Biochemist: What surface does this minibinder cover? The target is a DUF4351 domain-containing protein from Cyanophyceae.

Target: MNWRDFLKRDNPVASALMAKMQIAKEDRPRVKVECLRMLATLQLDPARTEFISQFIDTYLRLEANEEQRFQTEIDTLELGEREAIMQTLTSWEERGWQKGEVSIVLRQLNRKFNQLSPEMETQIQSLEVDQLESLSEALLEFESLDDLNAWLQNLENS

Starting binder: MSKKEIFEDLKILVKVFKIFRRYGGVIIDEELLYEMVKEIFEENGVDADDEEIKEIVRELMKELQ

Co-folded model of the target and the binder:
Amino acid sequence: MNWRDFLKRDNPVASALMAKMQIAKEDRPRVKVECLRMLATLQLDPARTEFISQFIDTYLRLEANEEQRFQTEIDTLELGEREAIMQTLTSWEERGWQKGEVSIVLRQLNRKFNQLSPEMETQIQSLEVDQLESLSEALLEFESLDDLNAWLQNLENS
Amino acid sequence: MSKKEIFEDLKILVKVFKIFRRYGGVIIDEELLYEMVKEIFEENGVDADDEEIKEIVRELMKELQ
Repeated sequence: MNWRDFLKRDNPVASALMAKMQIAKEDRPRVKVECLRMLATLQLDPARTEFISQFIDTYLRLEANEEQRFQTEIDTLELGEREAIMQTLTSWEERGWQKGEVSIVLRQLNRKFNQLSPEMETQIQSLEVDQLESLSEALLEFESLDDLNAWLQNLENS
Repeated sequence: MSKKEIFEDLKILVKVFKIFRRYGGVIIDEELLYEMVKEIFEENGVDADDEEIKEIVRELMKELQ
């Protein structure tokens, strides 16, 4: 179910693609703007938007000085186009934040207890940021997977 | 995911490749696309023979042009 995660996996084809997707460092901010303009034009559903955004971020994660040039390029766009791109970036940033917190929480739980069930992992992956932050605090007191299960059930009943 | 859904996603991804090519000479050739589609189909349990994959790659190459 995870062809959209293909590029995150360590595999020879993804590695070959990464090598071929290299562009000059000075062009990276402009290329990112062009990709986001294309994405805003296509008006894709949220899942496809997230997928393409993650792909763009994989190959065009900008350094601090590049971010300044990127913002300058964004500022030259027409107002409507700039607003559409900024809305996309805000949604993408919020999703990335959530995924980062999921990753840390799951790593901590797997370290503290043996491997979690796929059902528990899926449930945790669906949590909002505030719920994940609450879980990150509560897990310090967990002594067993029963405590995690109880916490998850109590959250559902809230 | 279905074969159709994956193909539609790939067409969008190729638009990103096209942008990269304009700025850096990224060369995505037919062979790399074939291997990419084949691996994606295998990972998703999509049953496609060699000729089906080649046809999909041909369509993706048209989009990349």

Structural biologist: Two binder helices cover a largely helical, hydrophobic face, running from the target's Trp3 and Phe6 past Phe55 to Val31, with charged residues around it. All structures and binding effects here are computed predictions, not laboratory measurements.

Biochemist: Take the swap I12V. Binder Ile12 rests against target Leu44 and Ile52.

Structural biologist: It is predicted to be harmless, and the parent sequence stays. Valine reaches both residues, so the extra carbon seems dispensable.

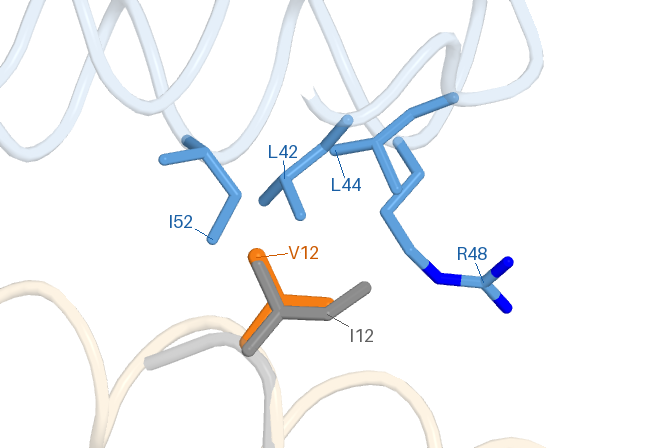
I12V beside target Leu44 and Ile52, with the old side chain gray, the new one orange and target residues blue. Throughout, dashed lines are the polar contacts of just the one model drawn; a bond that most other predictions lack is treated as absent in the text.

Biochemist: And Y23D? Binder Tyr23 lies across target Asp27, Arg30, Val31 and Glu34.

Structural biologist: That variant is a poorer predicted binder. Aspartate keeps only a salt bridge to Arg30, which probably cannot replace the ring's broad coverage.

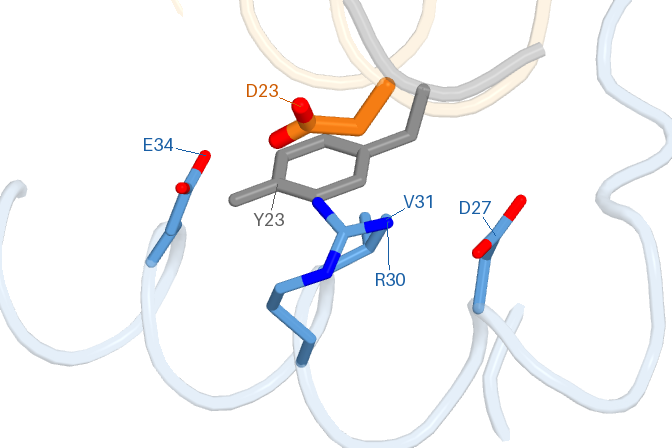
Y23D with target Asp27, Arg30, Val31 and Glu34.

Biochemist: What about Y23W with I40M? Binder Ile40 touches target Trp3 and Phe6.

Structural biologist: The pair is predicted to be helpful and enters the parent sequence. Tryptophan covers target Asp27, Arg30 and Val31, while methionine finds no steady partner. Binder Leu13 gains target Phe51 and Ile52, so the benefit may be indirect, and neither swap can take sole credit.

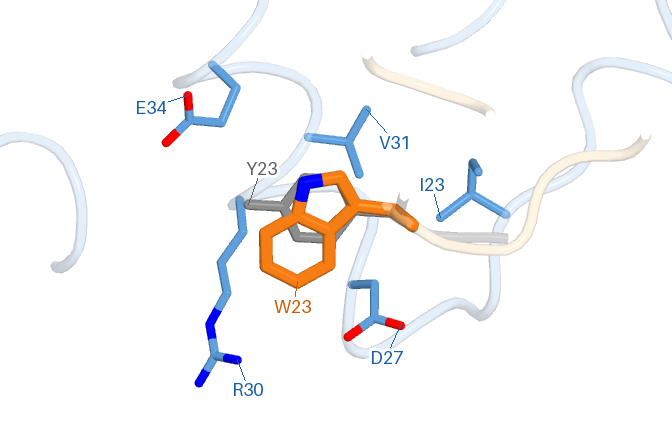
Y23W near target Asp27, Arg30 and Val31.

Biochemist: Next, L13M with M40Y. Binder Leu13 meets target Phe51, Ile52 and Phe55, whereas Met40 has no regular contact.

Structural biologist: Predicted binding weakens. Tyrosine reaches target Trp3, Phe6 and Phe51, but Met13 loses Ile52. Branched leucine may fit better, though either swap could be responsible.

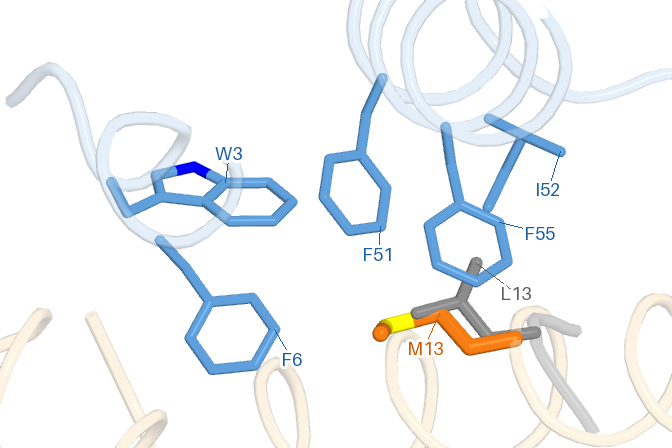
L13M among target Phe51, Ile52 and Phe55.

Biochemist: How do I12Y, K15E, M36Q and N44S fare together? On the target, Ile12 touches Leu44, Arg48 and Ile52; Lys15, Met38 and Leu42; Met36, Val13 and Leu17; and Asn44 grazes Met1.

Structural biologist: They make a poorer predicted binder. Tyr12 adds target Leu42, but Glu15 loses it, Gln36 trades Leu17 for Phe6, and Ser44 meets Trp3. Binder Val26 also loses its backbone hydrogen bond to target Lys20. More polarity against hydrophobic surface may contribute.

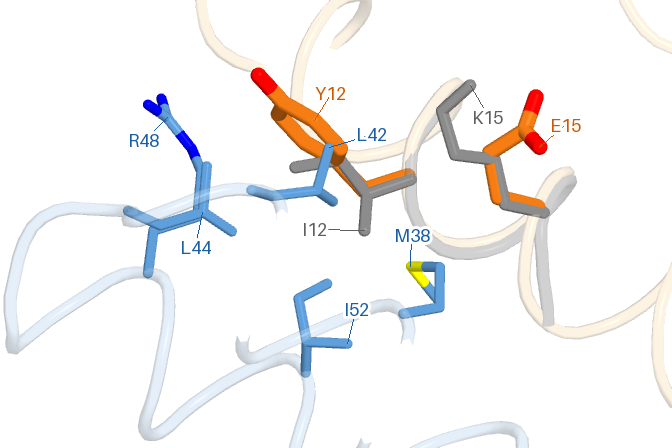
I12Y and K15E near target Met38, Leu42, Leu44 and Ile52.

Biochemist: And W23Y with M40Y? Binder Trp23 covers target Asp27, Arg30 and Val31, and Met40 still lacks a steady partner.

Structural biologist: The combination is predicted to be very harmful. Yet Tyr23 keeps those contacts and adds a hydrogen bond to target Glu34, while Tyr40 meets Trp3 and Phe51. These contacts don't explain the drop.

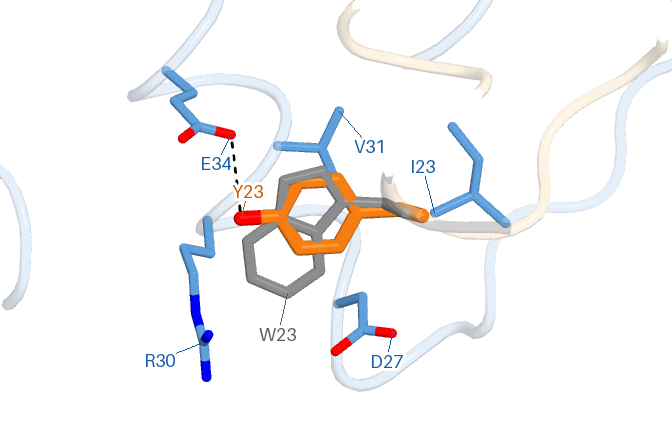
W23Y with target Asp27, Arg30, Val31 and Glu34.

Biochemist: What of L32E? Binder Leu32 sits against target Ala16, Leu17 and Lys20.

Structural biologist: Predicted binding falls. Glutamate forms a salt bridge with Lys20 but gives up Ala16 and Leu17, suggesting that hydrophobic contact matters more here than pairing charges.

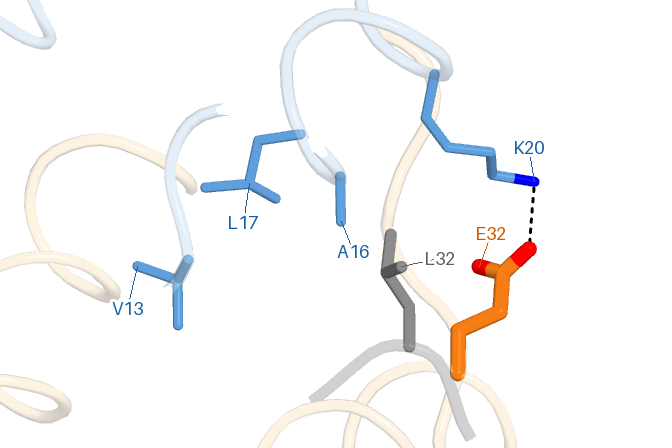
L32E beside target Ala16, Leu17 and Lys20.

Biochemist: Then D9T. Binder Asp9 touches target Phe51 and forms a salt bridge with Arg48.

Structural biologist: This is a better predicted binder and becomes the parent sequence. Threonine keeps Phe51, while binder Glu8 takes over the bridge to Arg48. An uncharged side chain probably sits more comfortably beside that aromatic ring.

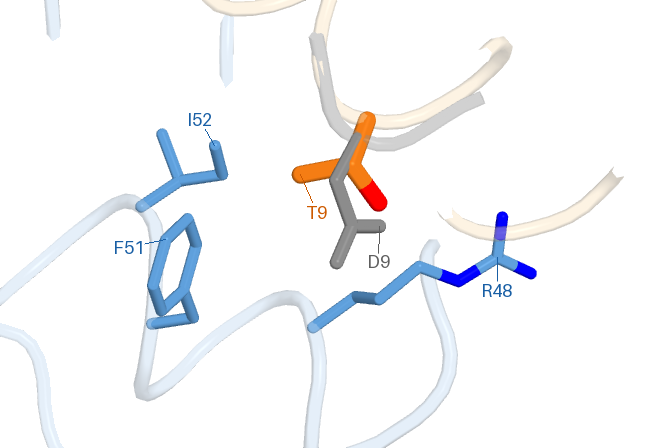
D9T near target Arg48, Phe51 and Ile52.

Biochemist: What does M36F do? Binder Met36 contacts target Val13 and Leu17.

Structural biologist: It is predicted to be harmful. Phenylalanine keeps both and adds target Phe6, but binder Ile12 loses target Met38, and binder Ile28 loses target Lys20. The rigid ring may nudge the binder out of position.

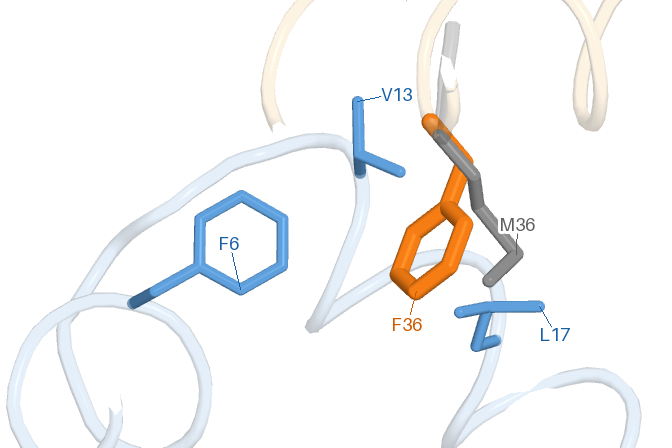
M36F against target Phe6, Val13 and Leu17.

Biochemist: Consider F17K, L32M, E39K and E43H. On the target, Phe17 touches Leu17, Met21 and Phe55; Leu32, Val13, Ala16, Leu17 and Lys20; Glu39, Phe6; and Glu43, Met1.

Structural biologist: The variant is a much poorer predicted binder, with no reliable placement on the target. Burying lysine in Phe17's hydrophobic site is a plausible cause, but it isn't isolated.

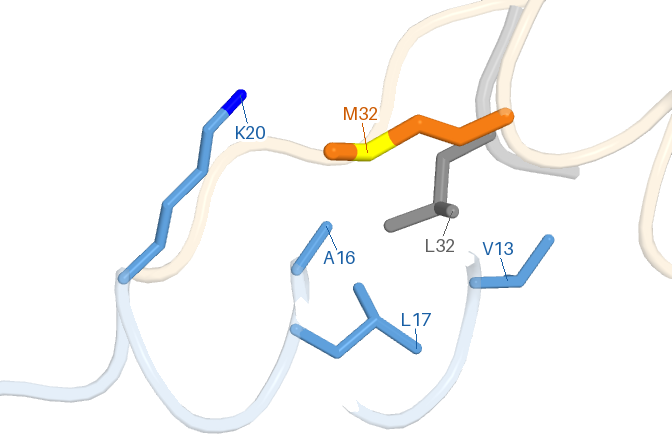
L32M with target Val13, Ala16, Leu17 and Lys20.

Biochemist: And E8W, I28Y, E35Y and E39I? Binder Glu8 pairs with target Arg48, while Ile28 touches the target's Lys20, Glu35 brushes its Val13, and Glu39 meets its Phe6.

Structural biologist: Predicted binding drops sharply. Trp8 lies against target Leu44 and Arg48 without the salt bridge, and Tyr28 has no steady partner. Tyr35 and Ile39 keep much the same contacts. Losing the bridge and loop contacts with target Lys20 may both matter.

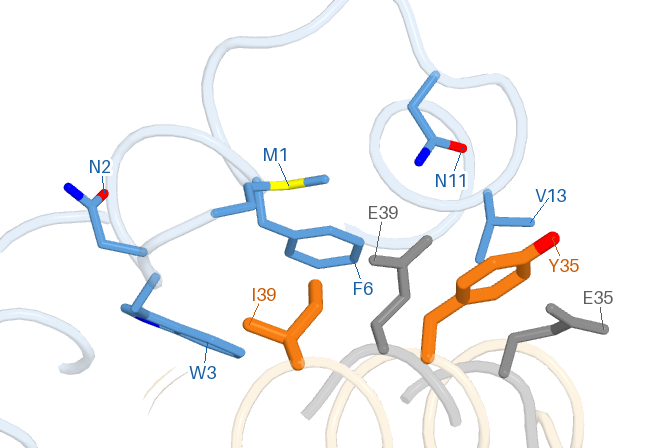
E39I and E35Y near target Phe6, Asn11 and Val13.

Biochemist: How about T9M? Binder Thr9 touches target Phe51.

Structural biologist: It is predicted to be harmless, and threonine stays. Methionine also reaches target Arg48 and Ile52, but the extra length brings no evident benefit.

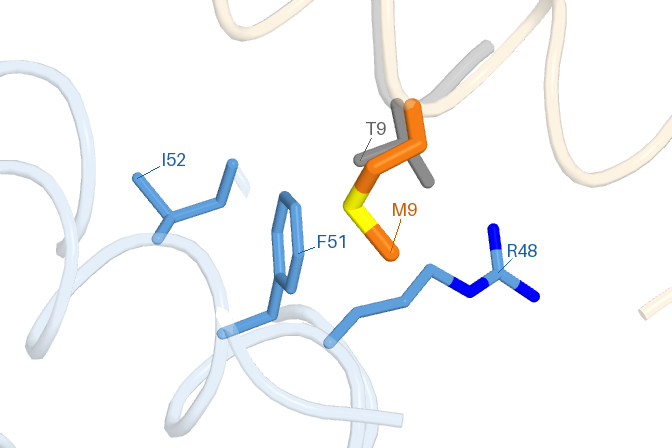
T9M with target Arg48, Phe51 and Ile52.

Biochemist: Now M1P, W23Y, E39S and E43V. Binder Met1 grazes the target's Met1 and Arg48. Trp23 covers target Asp27, Arg30, Val31 and Glu34, Glu39 touches target Phe6, and Glu43 target Met1.

Structural biologist: Together they are predicted to be helpful, and all enter the parent sequence. Pro1 meets target Trp3, Ser39 touches Phe6 and Val13 and hydrogen-bonds to Asn11, and Val43 contacts Asp5 and Phe6. Tyr23 keeps all but Glu34. Shedding two glutamates may let the binder settle around those aromatic rings, though no swap is isolated.

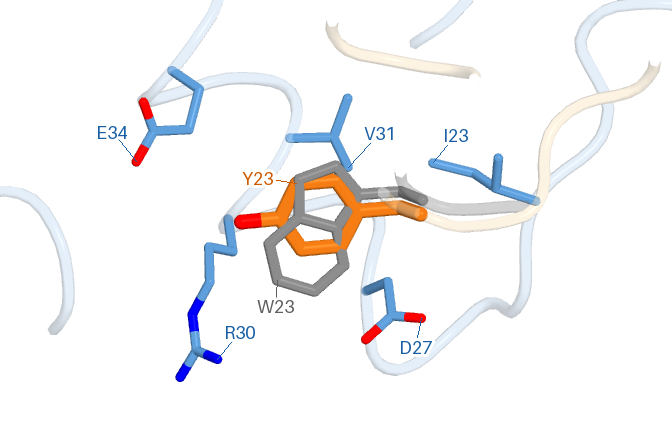
W23Y beside target Asp27, Arg30 and Val31.

Biochemist: What about F17W, R22K, I28L and G45A? On the target, Phe17 touches Leu17, Met21 and Phe55, Arg22 skims Glu34, and Ile28 meets Lys20. Gly45 has no steady partner.

Structural biologist: The set is predicted to be very harmful. Lys22 gains a salt bridge to target Glu34, but Trp17 loses Met21, Leu28 only brushes Leu17, and Ala45 adds no contact. Tryptophan may be too bulky, or the loop may need isoleucine's shape.

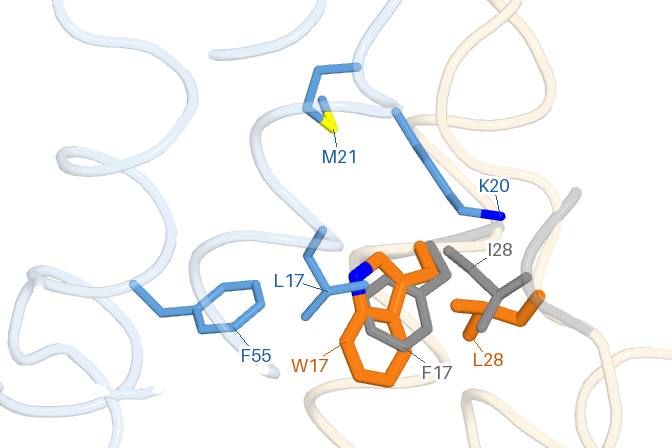
F17W and I28L near target Leu17, Lys20, Met21 and Phe55.

Biochemist: And T9L, I19R, Y23E and L32F? On the target, Thr9 touches Trp3 and Phe51; Ile19, Glu34 and Cys35; Tyr23, Asp27, Arg30 and Val31; and Leu32, Leu17 and Lys20.

Structural biologist: This is a far poorer predicted binder, and where it would sit is uncertain. Putting charges in place of two packing residues may contribute, consistent with Y23D.

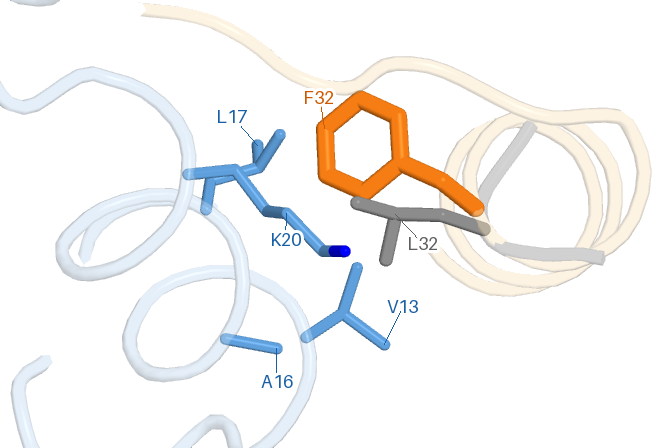
L32F, overlaid on the parent sequence's pose, near target Ala16, Leu17 and Lys20.

Biochemist: Take P1M, Y23I, S39K and M40Y. Binder Pro1 touches target Trp3, and Tyr23 covers target Asp27, Arg30 and Val31. Ser39 meets the target's Phe6, Asn11 and Val13, and Met40 now reaches its Trp3, Phe6 and Phe51.

Structural biologist: Overall they are predicted to be harmless, and the parent sequence stands. Met1 loses steady contact. On the target, Ile23 covers Arg30, Val31 and Glu34, Lys39 shifts to Pro12, Val13 and Ala16, and Tyr40 meets Val13 and Phe51. Gains and losses may cancel, so tyrosine at 40 apparently depends on context.

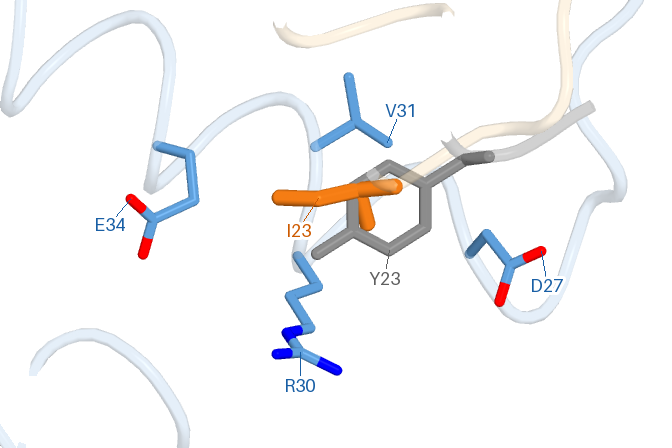
Y23I with target Asp27, Arg30, Val31 and Glu34.

Biochemist: Which design comes out best?

Structural biologist: The one carrying M1P, D9T, E39S, I40M and E43V, with Tyr23 restored. It is a far better predicted binder than the start, with a confidently modelled interface.

Final binder: PSKKEIFETLKILVKVFKIFRRYGGVIIDEELLYEMVKSMFEVNGVDADDEEIKEIVRELMKELQ

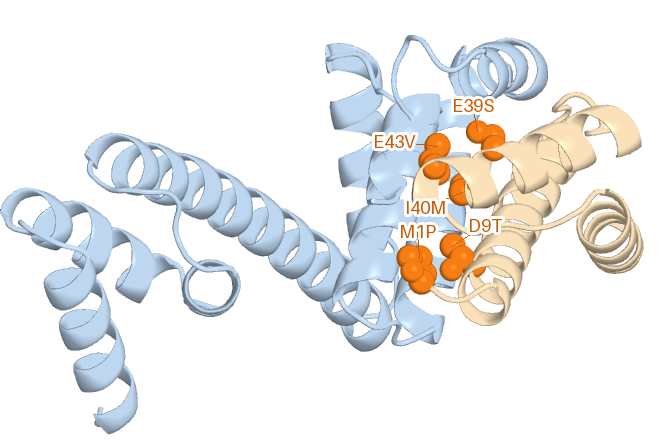
The final complex, target pale blue and binder pale orange, with side chains that differ from the start as orange spheres.

Biochemist: So what does this target want?

Structural biologist: The predictions favor a hydrophobic center, with binder Leu13, Val16, Phe17 and Phe20 covering target Phe51, Phe55, Leu17, Met21 and Val31. Binder position 12 takes isoleucine or valine, and 9 suits uncharged threonine or methionine. Position 23 favors an aromatic, or perhaps isoleucine, over target Arg30 and Val31.

They also favor binder Leu32 and flexible Met36 against target Leu17, with Val26 and Ile28 beside target Lys20. Around target Trp3 and Phe6, binder Pro1, Ser39, Met40 and Val43 do well as a group. Avoid acids at binder positions 9, 23 and 32, even when they offer a salt bridge, and be wary of added bulk at 36 and possibly 17.